# Designing a minibinder for a DUF2283 domain-containing protein

The target is a DUF2283 domain-containing protein from Candidatus Roizmanbacteria, possibly just one domain of it. Its binding site combines a strand edge with hydrophobic surfaces on neighbouring helices and strands.

Target sequence: MEKNIINTIQKSLPTLFTVIKKQKKNYFSVDYDNEADVMYIAFDENKKAGDTEVYSDDILVRRRDNDLVGLTVLHASSLLKHN

Starting 94-residue minibinder: MSEELEVLLEFILTDILGKGRDVRFEIHIVFADEGDPAAVRRRRSRSGRPVRVIDANVAGREFGDPAELSDRLQAVAEEILEALDRDEVVIIVI

This is the structural model for those sequences.
């Protein structure tokens, strides 16, 4: 289980570094509230930046000037574990 | 472009769900020829969370041996997962 996870990260890192350099995205965070089953994802250290929009029933997006700066995933375990 | 980010996000989010507890995961990416990792480390150390600096050492390097590059990337991946397990702030230097 853990070795498959490490292998997946290992294979993705070169492409990820290239994309990050091109897009100047230098920050990423996830705060998971296990009790509420909500994930708060940020691509900007300023967690209050941008405006929140409904993307789908369980996903809210936060954008600043059309730049994606955050995501909120409701019912995270149900949404991600269906697969 | 955004597809690569989505793959990484899906992977990290799945691992976080497997923890069965509250998780705080934070990564700062510093390009060694443009940024100052020590400054980021100093700023983030004030949060009271341990800070892990990971030297990816892949920028500007030629890896003539594919196995050497693979071993280096595996080590970086292992450090990222360990930092996630320990709720550490990660600074990756590229």

All structures and outcomes here come from computation, and none is measured. Every mutation is in the binder, and each mutant is compared with its parent, the best design so far.

## Thr14 to Ala

True or false: Thr14 to Ala would boost affinity for the target.

Prediction: False; affinity stays level. Neither side chain makes a steady target contact from the binder's first helix, so there seems little to lose. The parent stays.

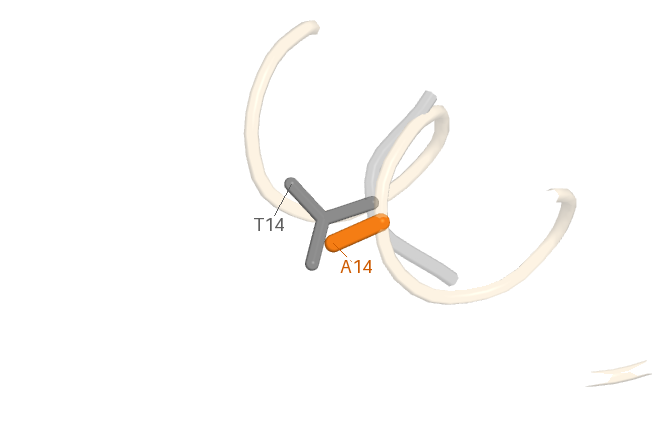
Thr14 to Ala, with the old side chain gray and the new orange; target residues, blue in close-ups, are too distant to appear. Only one of the repeated predictions is pictured each time, with dashes for its possible hydrogen bonds; the description keeps to bonds found in a majority of the models.

## Asp15 to Leu

True or false: Asp15 to Leu would cost some binding.

Prediction: False; it gains binding. This first-helix aspartate only grazes target Ile5, whereas leucine packs against target Ile9. A nonpolar side chain probably suits these isoleucines better than a charge. This mutant becomes the parent.

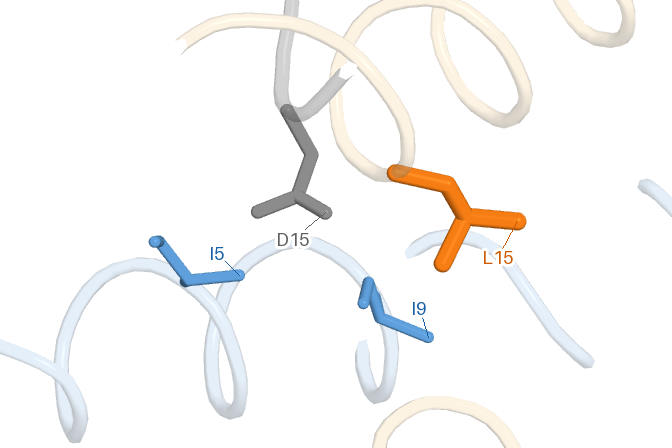
Asp15 to Leu, beside target Ile5 and Ile9.

## Leu73 to Ala, Ala77 to Phe, Leu81 to Phe

Should this mutant bind worse than the parent?

Prediction: Yes, worse. On the third helix, Ala73 keeps target Leu13 but loses Pro14. Phe77 adds target Ile6, but Phe81 gives up leucine's packing on target Ile5, Ile6 and Ile9. The new sizes may fit this surface poorly.

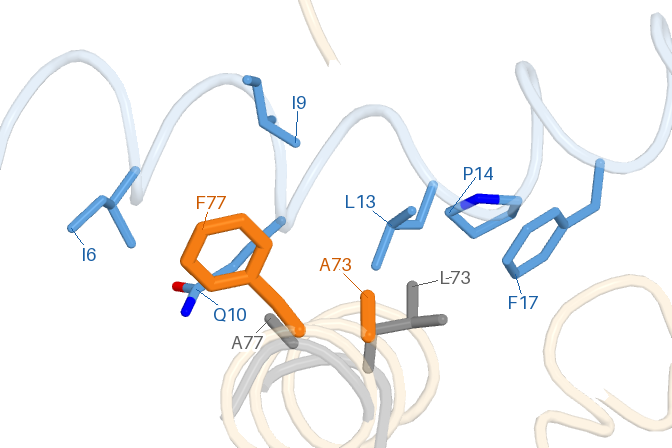
Ala77 to Phe and Leu73 to Ala, near target Ile6, Ile9, Leu13 and Pro14.

## Phe11 to Asn, Asp22 to Val, Glu26 to Ile

What is the likely effect of these mutations?

Prediction: Likely a loss in binding. Asn11 hydrogen-bonds to target Ser12 but abandons the ring's hydrophobic contacts with target Ile9, Leu13, Leu16 and Phe28, a plausible cost. Val22 loses a loop hydrogen bond to target Asn34, while Ile26 keeps the packing on target Tyr27 and Ser29.

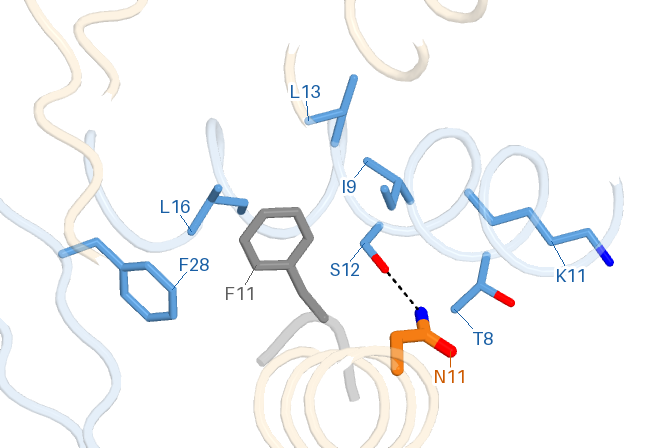
Phe11 to Asn, among target Ile9, Ser12, Leu13, Leu16 and Phe28.

## Thr14 to Ala, Asp22 to Ser, His28 to Tyr

Does binding drop with these mutations?

Prediction: No, it climbs. Ser22 removes a negative charge near target Asp33 and hydrogen-bonds to the backbone of target Tyr32 and Asn34. On the first strand, Tyr28 still packs on target Tyr27 and adds a hydrogen bond to Glu45. Either could help, while Ala14 keeps target Ile9 but loses Thr8. All three carry forward.

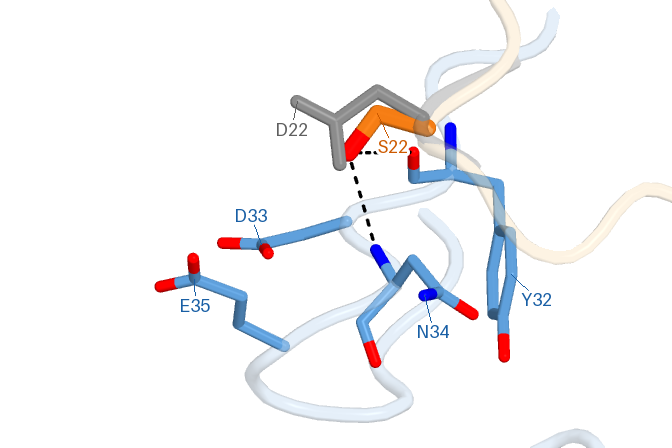
Asp22 to Ser, beside target Tyr32, Asp33 and Asn34.

## Phe31 to Asp, Ser70 to Asp, Gln74 to Lys

Which direction does binding move with these mutations?

Prediction: Downward. Phe31 packs on target Ile20, Lys21 and Lys24, whereas aspartate only brushes Lys21. On the third helix, Asp70 keeps the backbone hydrogen bond to target Gln10 but loses the side-chain one, and Lys74 still packs there. No single cause is isolated.

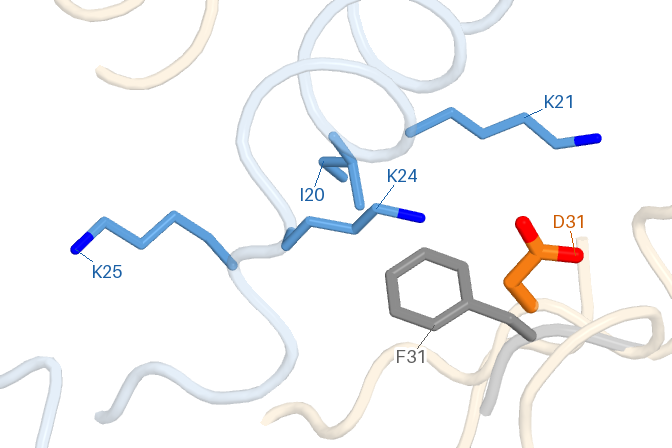
Phe31 to Asp, near target Ile20, Lys21 and Lys24.

## Leu9 to Arg

True or false: Leu9 to Arg would boost affinity.

Prediction: False; affinity goes down. Both side chains pack on target Leu79 from the first helix. In this pose arginine finds no polar partner, so its charge may sit badly in the hydrophobic surroundings. The parent stays.

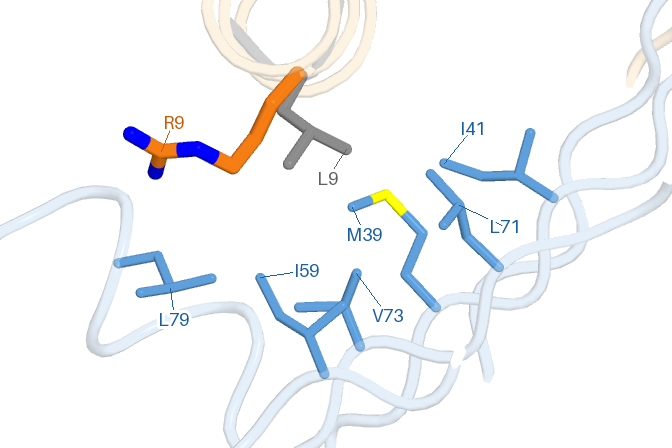
Leu9 to Arg, near target Met39, Ile41, Val73 and Leu79.

## Leu8 to Met, Arg21 to Ile, Leu81 to Ile

True or false: these mutations would cost some binding.

Prediction: True, much binding is lost. Met8 trades target Leu16 for Val19, and Ile81 keeps target Ile9 but loses Ile5 and Ile6. Loop position 21 has little contact either way. Even conservative swaps may disturb closely fitted packing.

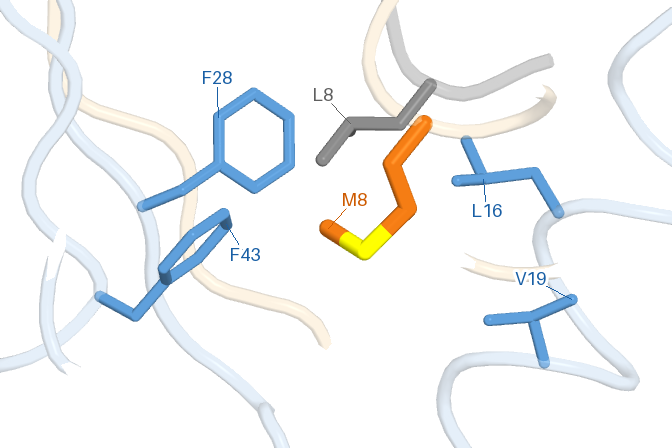
Leu8 to Met, among target Leu16, Val19 and Phe43.

## Leu9 to Arg, Gly18 to Ser, Phe31 to Asp

Should this mutant bind worse than the parent?

Prediction: No, it should bind better. Arg9 now packs on target Leu80 and Asn83 and hydrogen-bonds to their backbones. Ser18 grazes target Ile5, and Asp31 again gives up the ring's packing. The first helix also finds new contacts, with target Leu68 and Val73. Arg9 hurt on its own, so the gain appears to depend on the combination. All three carry forward.

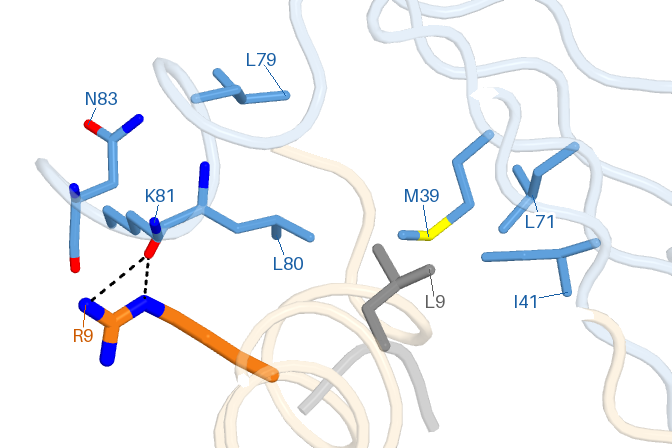
Leu9 to Arg, near target Leu79, Leu80 and Asn83.

## Ser22 to Asp

What is the likely effect of Ser22 to Asp?

Prediction: Likely a large loss in binding. The loop keeps its hydrogen bond to the backbone of target Asn34, but a negative charge returns beside target Asp33. Repulsion is a reasonable explanation, and this single reversal suggests that Ser22 contributed to the earlier gain.

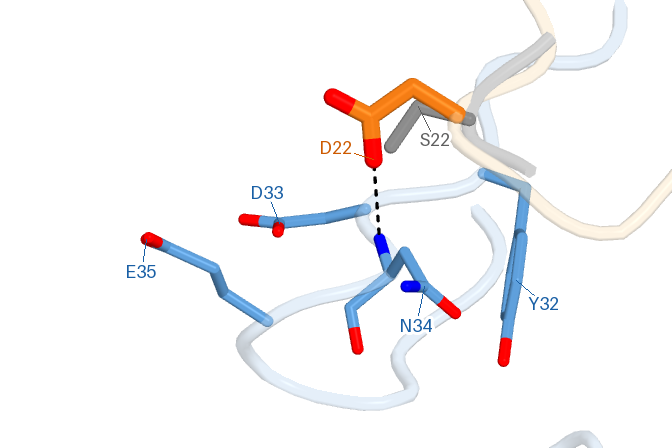
Ser22 to Asp, beside target Asp33 and Asn34.

## Arg9 to Ile, Leu13 to Ala, Gln74 to Lys

Does binding drop with these mutations?

Prediction: Yes, it drops sharply. Ile9 packs on target Leu71 and Val73 but cannot make arginine's hydrogen bonds. Ala13 loses target Leu80 and Lys81, while Lys74 stays on target Gln10. The first helix may have lost its hold on the end of the target chain.

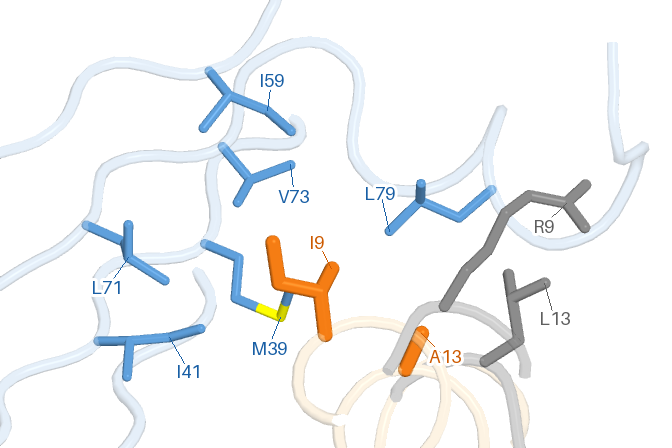
Arg9 to Ile and Leu13 to Ala, with the old binder laid onto the new pose, near target Leu71, Val73 and Leu79.

## Val23 to Asn, Ile29 to Tyr, Arg44 to His

Which direction does binding move with these mutations?

Prediction: Steeply downward. Asn23 preserves strand pairing with target Tyr32, but Tyr29 loses the backbone bond to target Asn26 and the packing on Phe17. On the second helix, His44 loses the salt bridge to target Glu45. Either loss could matter.

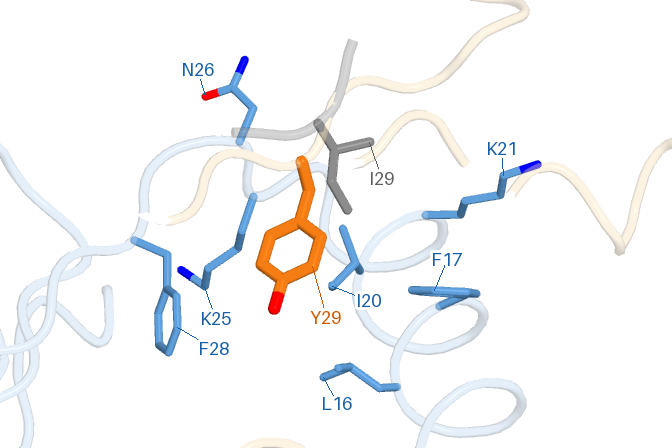
Ile29 to Tyr, near target Phe17, Ile20, Asn26 and Phe28.

## Leu17 to Val

True or false: Leu17 to Val would boost affinity.

Prediction: False; affinity goes down. Leucine reaches from the first helix to target Tyr32, Met39, Ser77 and Leu80. Valine makes no steady contact, probably because it is too short to fill this pocket.

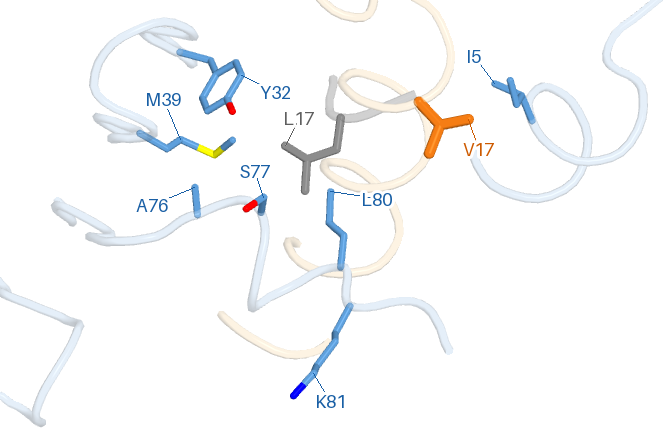
Leu17 to Val, facing target Tyr32, Met39, Ser77 and Leu80.

## Met1 to Phe, Arg9 to Leu, Leu17 to Gln

True or false: these mutations would cost some binding.

Prediction: True, much binding is lost. Phe1 exchanges target Ile59 and Asn83 for Tyr55 and Leu68. Leu9 makes only glancing contacts in place of arginine's hydrogen bonds. Polar Gln17 touches target Ile5 and Leu80 but leaves Tyr32, Met39 and Ser77, consistent with a pocket that prefers leucine.

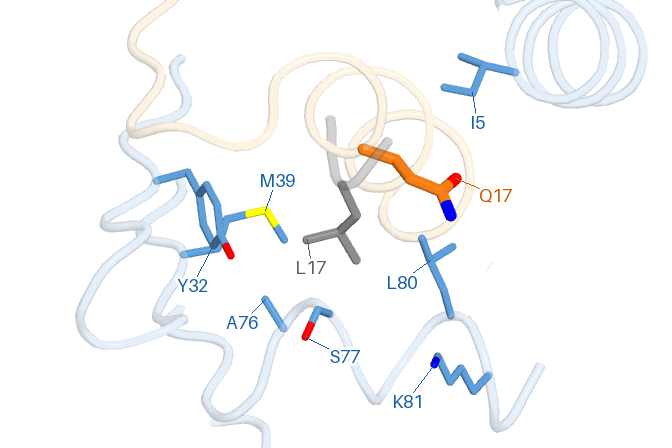
Leu17 to Gln, near target Ile5, Tyr32, Met39 and Leu80.

## Arg24 to Tyr, Ile27 to Lys, Gln74 to His

Should this mutant bind worse than the parent?

Prediction: Yes, far worse. Lys27 loses backbone pairing and packing with target Phe28, hydrogen-bonding instead to the backbone of target Ile20, Gln23 and Lys25. Tyr24 only skims the target, and His74 adds a hydrogen bond to target Gln10. Disturbed strand pairing may outweigh the new bonds.

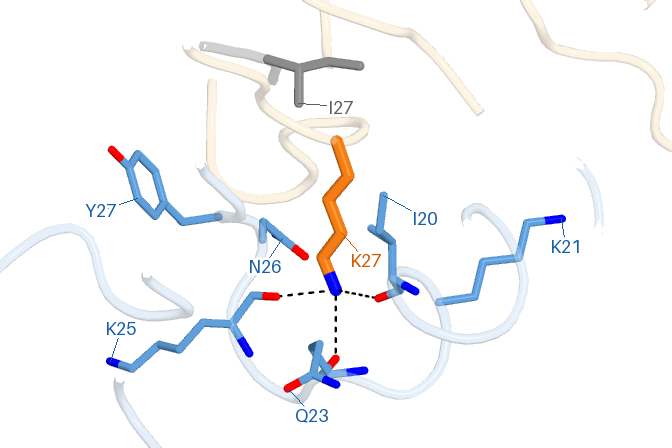
Ile27 to Lys, with the old binder laid onto the new pose, near target Ile20, Gln23 and Lys25.

## Leu13 to Ile, Ile16 to Met, Glu26 to Lys

What is the likely effect of these mutations?

Prediction: Likely a large loss in binding. Ile13 moves from target Leu80 and Lys81 to Leu79, and Met16 leaves target Val30 for the pocket Leu17 occupies in the parent. Lys26 swaps target Tyr27 and Ser29 for a salt bridge with Asp31. These shifts suggest a less favorable seating of the binder.

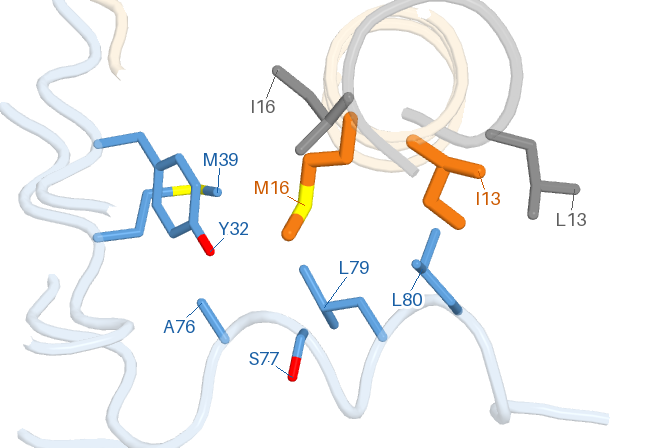
Ile16 to Met and Leu13 to Ile, with the old binder laid onto the new pose, near target Tyr32, Met39, Leu79 and Leu80.

## Glu10 to Lys, Gln74 to Asp, Ala77 to Val

Does binding drop with these mutations?

Prediction: Yes, it drops sharply. Position 10 scarcely touches the target either way, Asp74 replaces packing on target Gln10 with a hydrogen bond, and Val77 keeps target Ile9 and Gln10. These local contacts do not explain so large a loss.

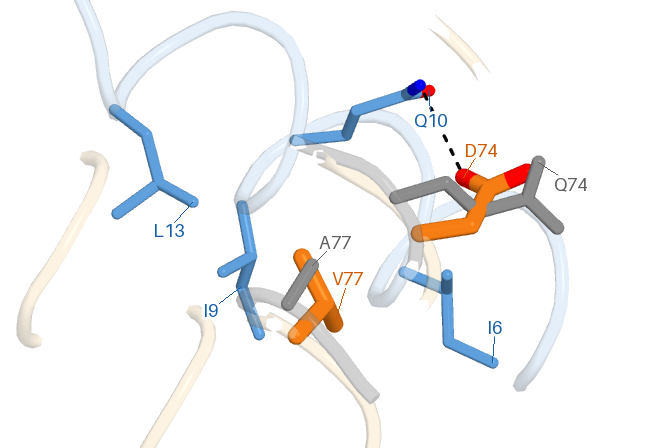
Ala77 to Val and Gln74 to Asp, beside target Ile9 and Gln10.

## Arg9 to Leu, Ala14 to Thr, Tyr28 to His

Which direction does binding move with these mutations?

Prediction: Steeply downward. Leu9 lacks the hydrogen bonds to target Leu80 and Asn83, and His28 packs on target Glu45 without tyrosine's hydrogen bond. Thr14 adds contact with target Ile9. The lost polar links are plausible causes.

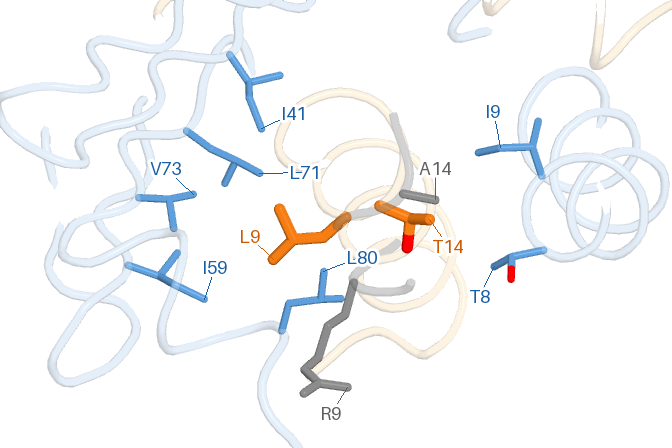
Arg9 to Leu and Ala14 to Thr, with the old binder laid onto the new pose, near target Thr8, Ile9, Val73 and Leu80.

## Glu10 to Ser, Ala14 to Ile, Glu26 to Gln

True or false: these mutations would boost affinity.

Prediction: False; affinity falls greatly. Ser10 gains a hydrogen bond to target Ser12, Ile14 shifts from target Thr8 to Ile9, and Gln26 keeps target Tyr27 but loses Ser29. These modest changes leave the result largely unexplained.

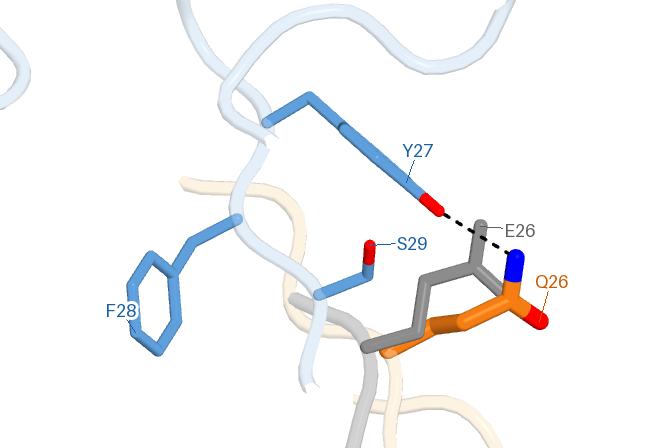
Glu26 to Gln, beside target Tyr27 and Ser29.

## What this target wants from a binder

The best design carries Leu9 to Arg, Thr14 to Ala, Asp15 to Leu, Gly18 to Ser, Asp22 to Ser, His28 to Tyr and Phe31 to Asp. It is predicted to bind far better than the starting design, with a confidently modelled interface.

Final sequence: MSEELEVLREFILALILSKGRSVRFEIYIVDADEGDPAAVRRRRSRSGRPVRVIDANVAGREFGDPAELSDRLQAVAEEILEALDRDEVVIIVI

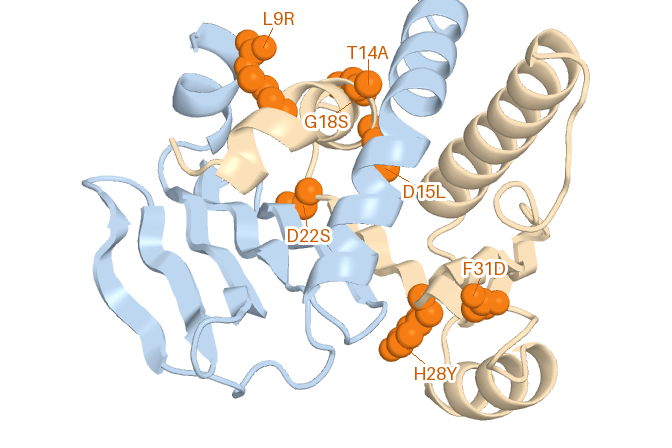
The final complex, with the target pale blue, the binder pale orange and side chains that differ from the start as orange spheres.

The predictions favor a hydrophobic first helix, with binder Leu15 against target Ile9 and binder Leu17 filling the pocket at target Tyr32, Met39 and Leu80. Binder Leu8, Phe11, Leu13 and Ile16, plus Leu81 on the third helix, also look worth keeping, although they were changed only in groups.

Binder Val23, Phe25, Ile27 and Ile29 pair with the target's strand edge. Around them, the favored side chains are a small, neutral hydrogen-bonding Ser22, and Tyr28 and Arg44 facing target Glu45. Binder Arg9 is favored only alongside Ser18 and Asp31, where it reaches the target's backbone.

The predictions argue against a negative charge beside target Asp33 or Ile9, a shorter side chain at binder position 17, and mutations that disturb strand pairing.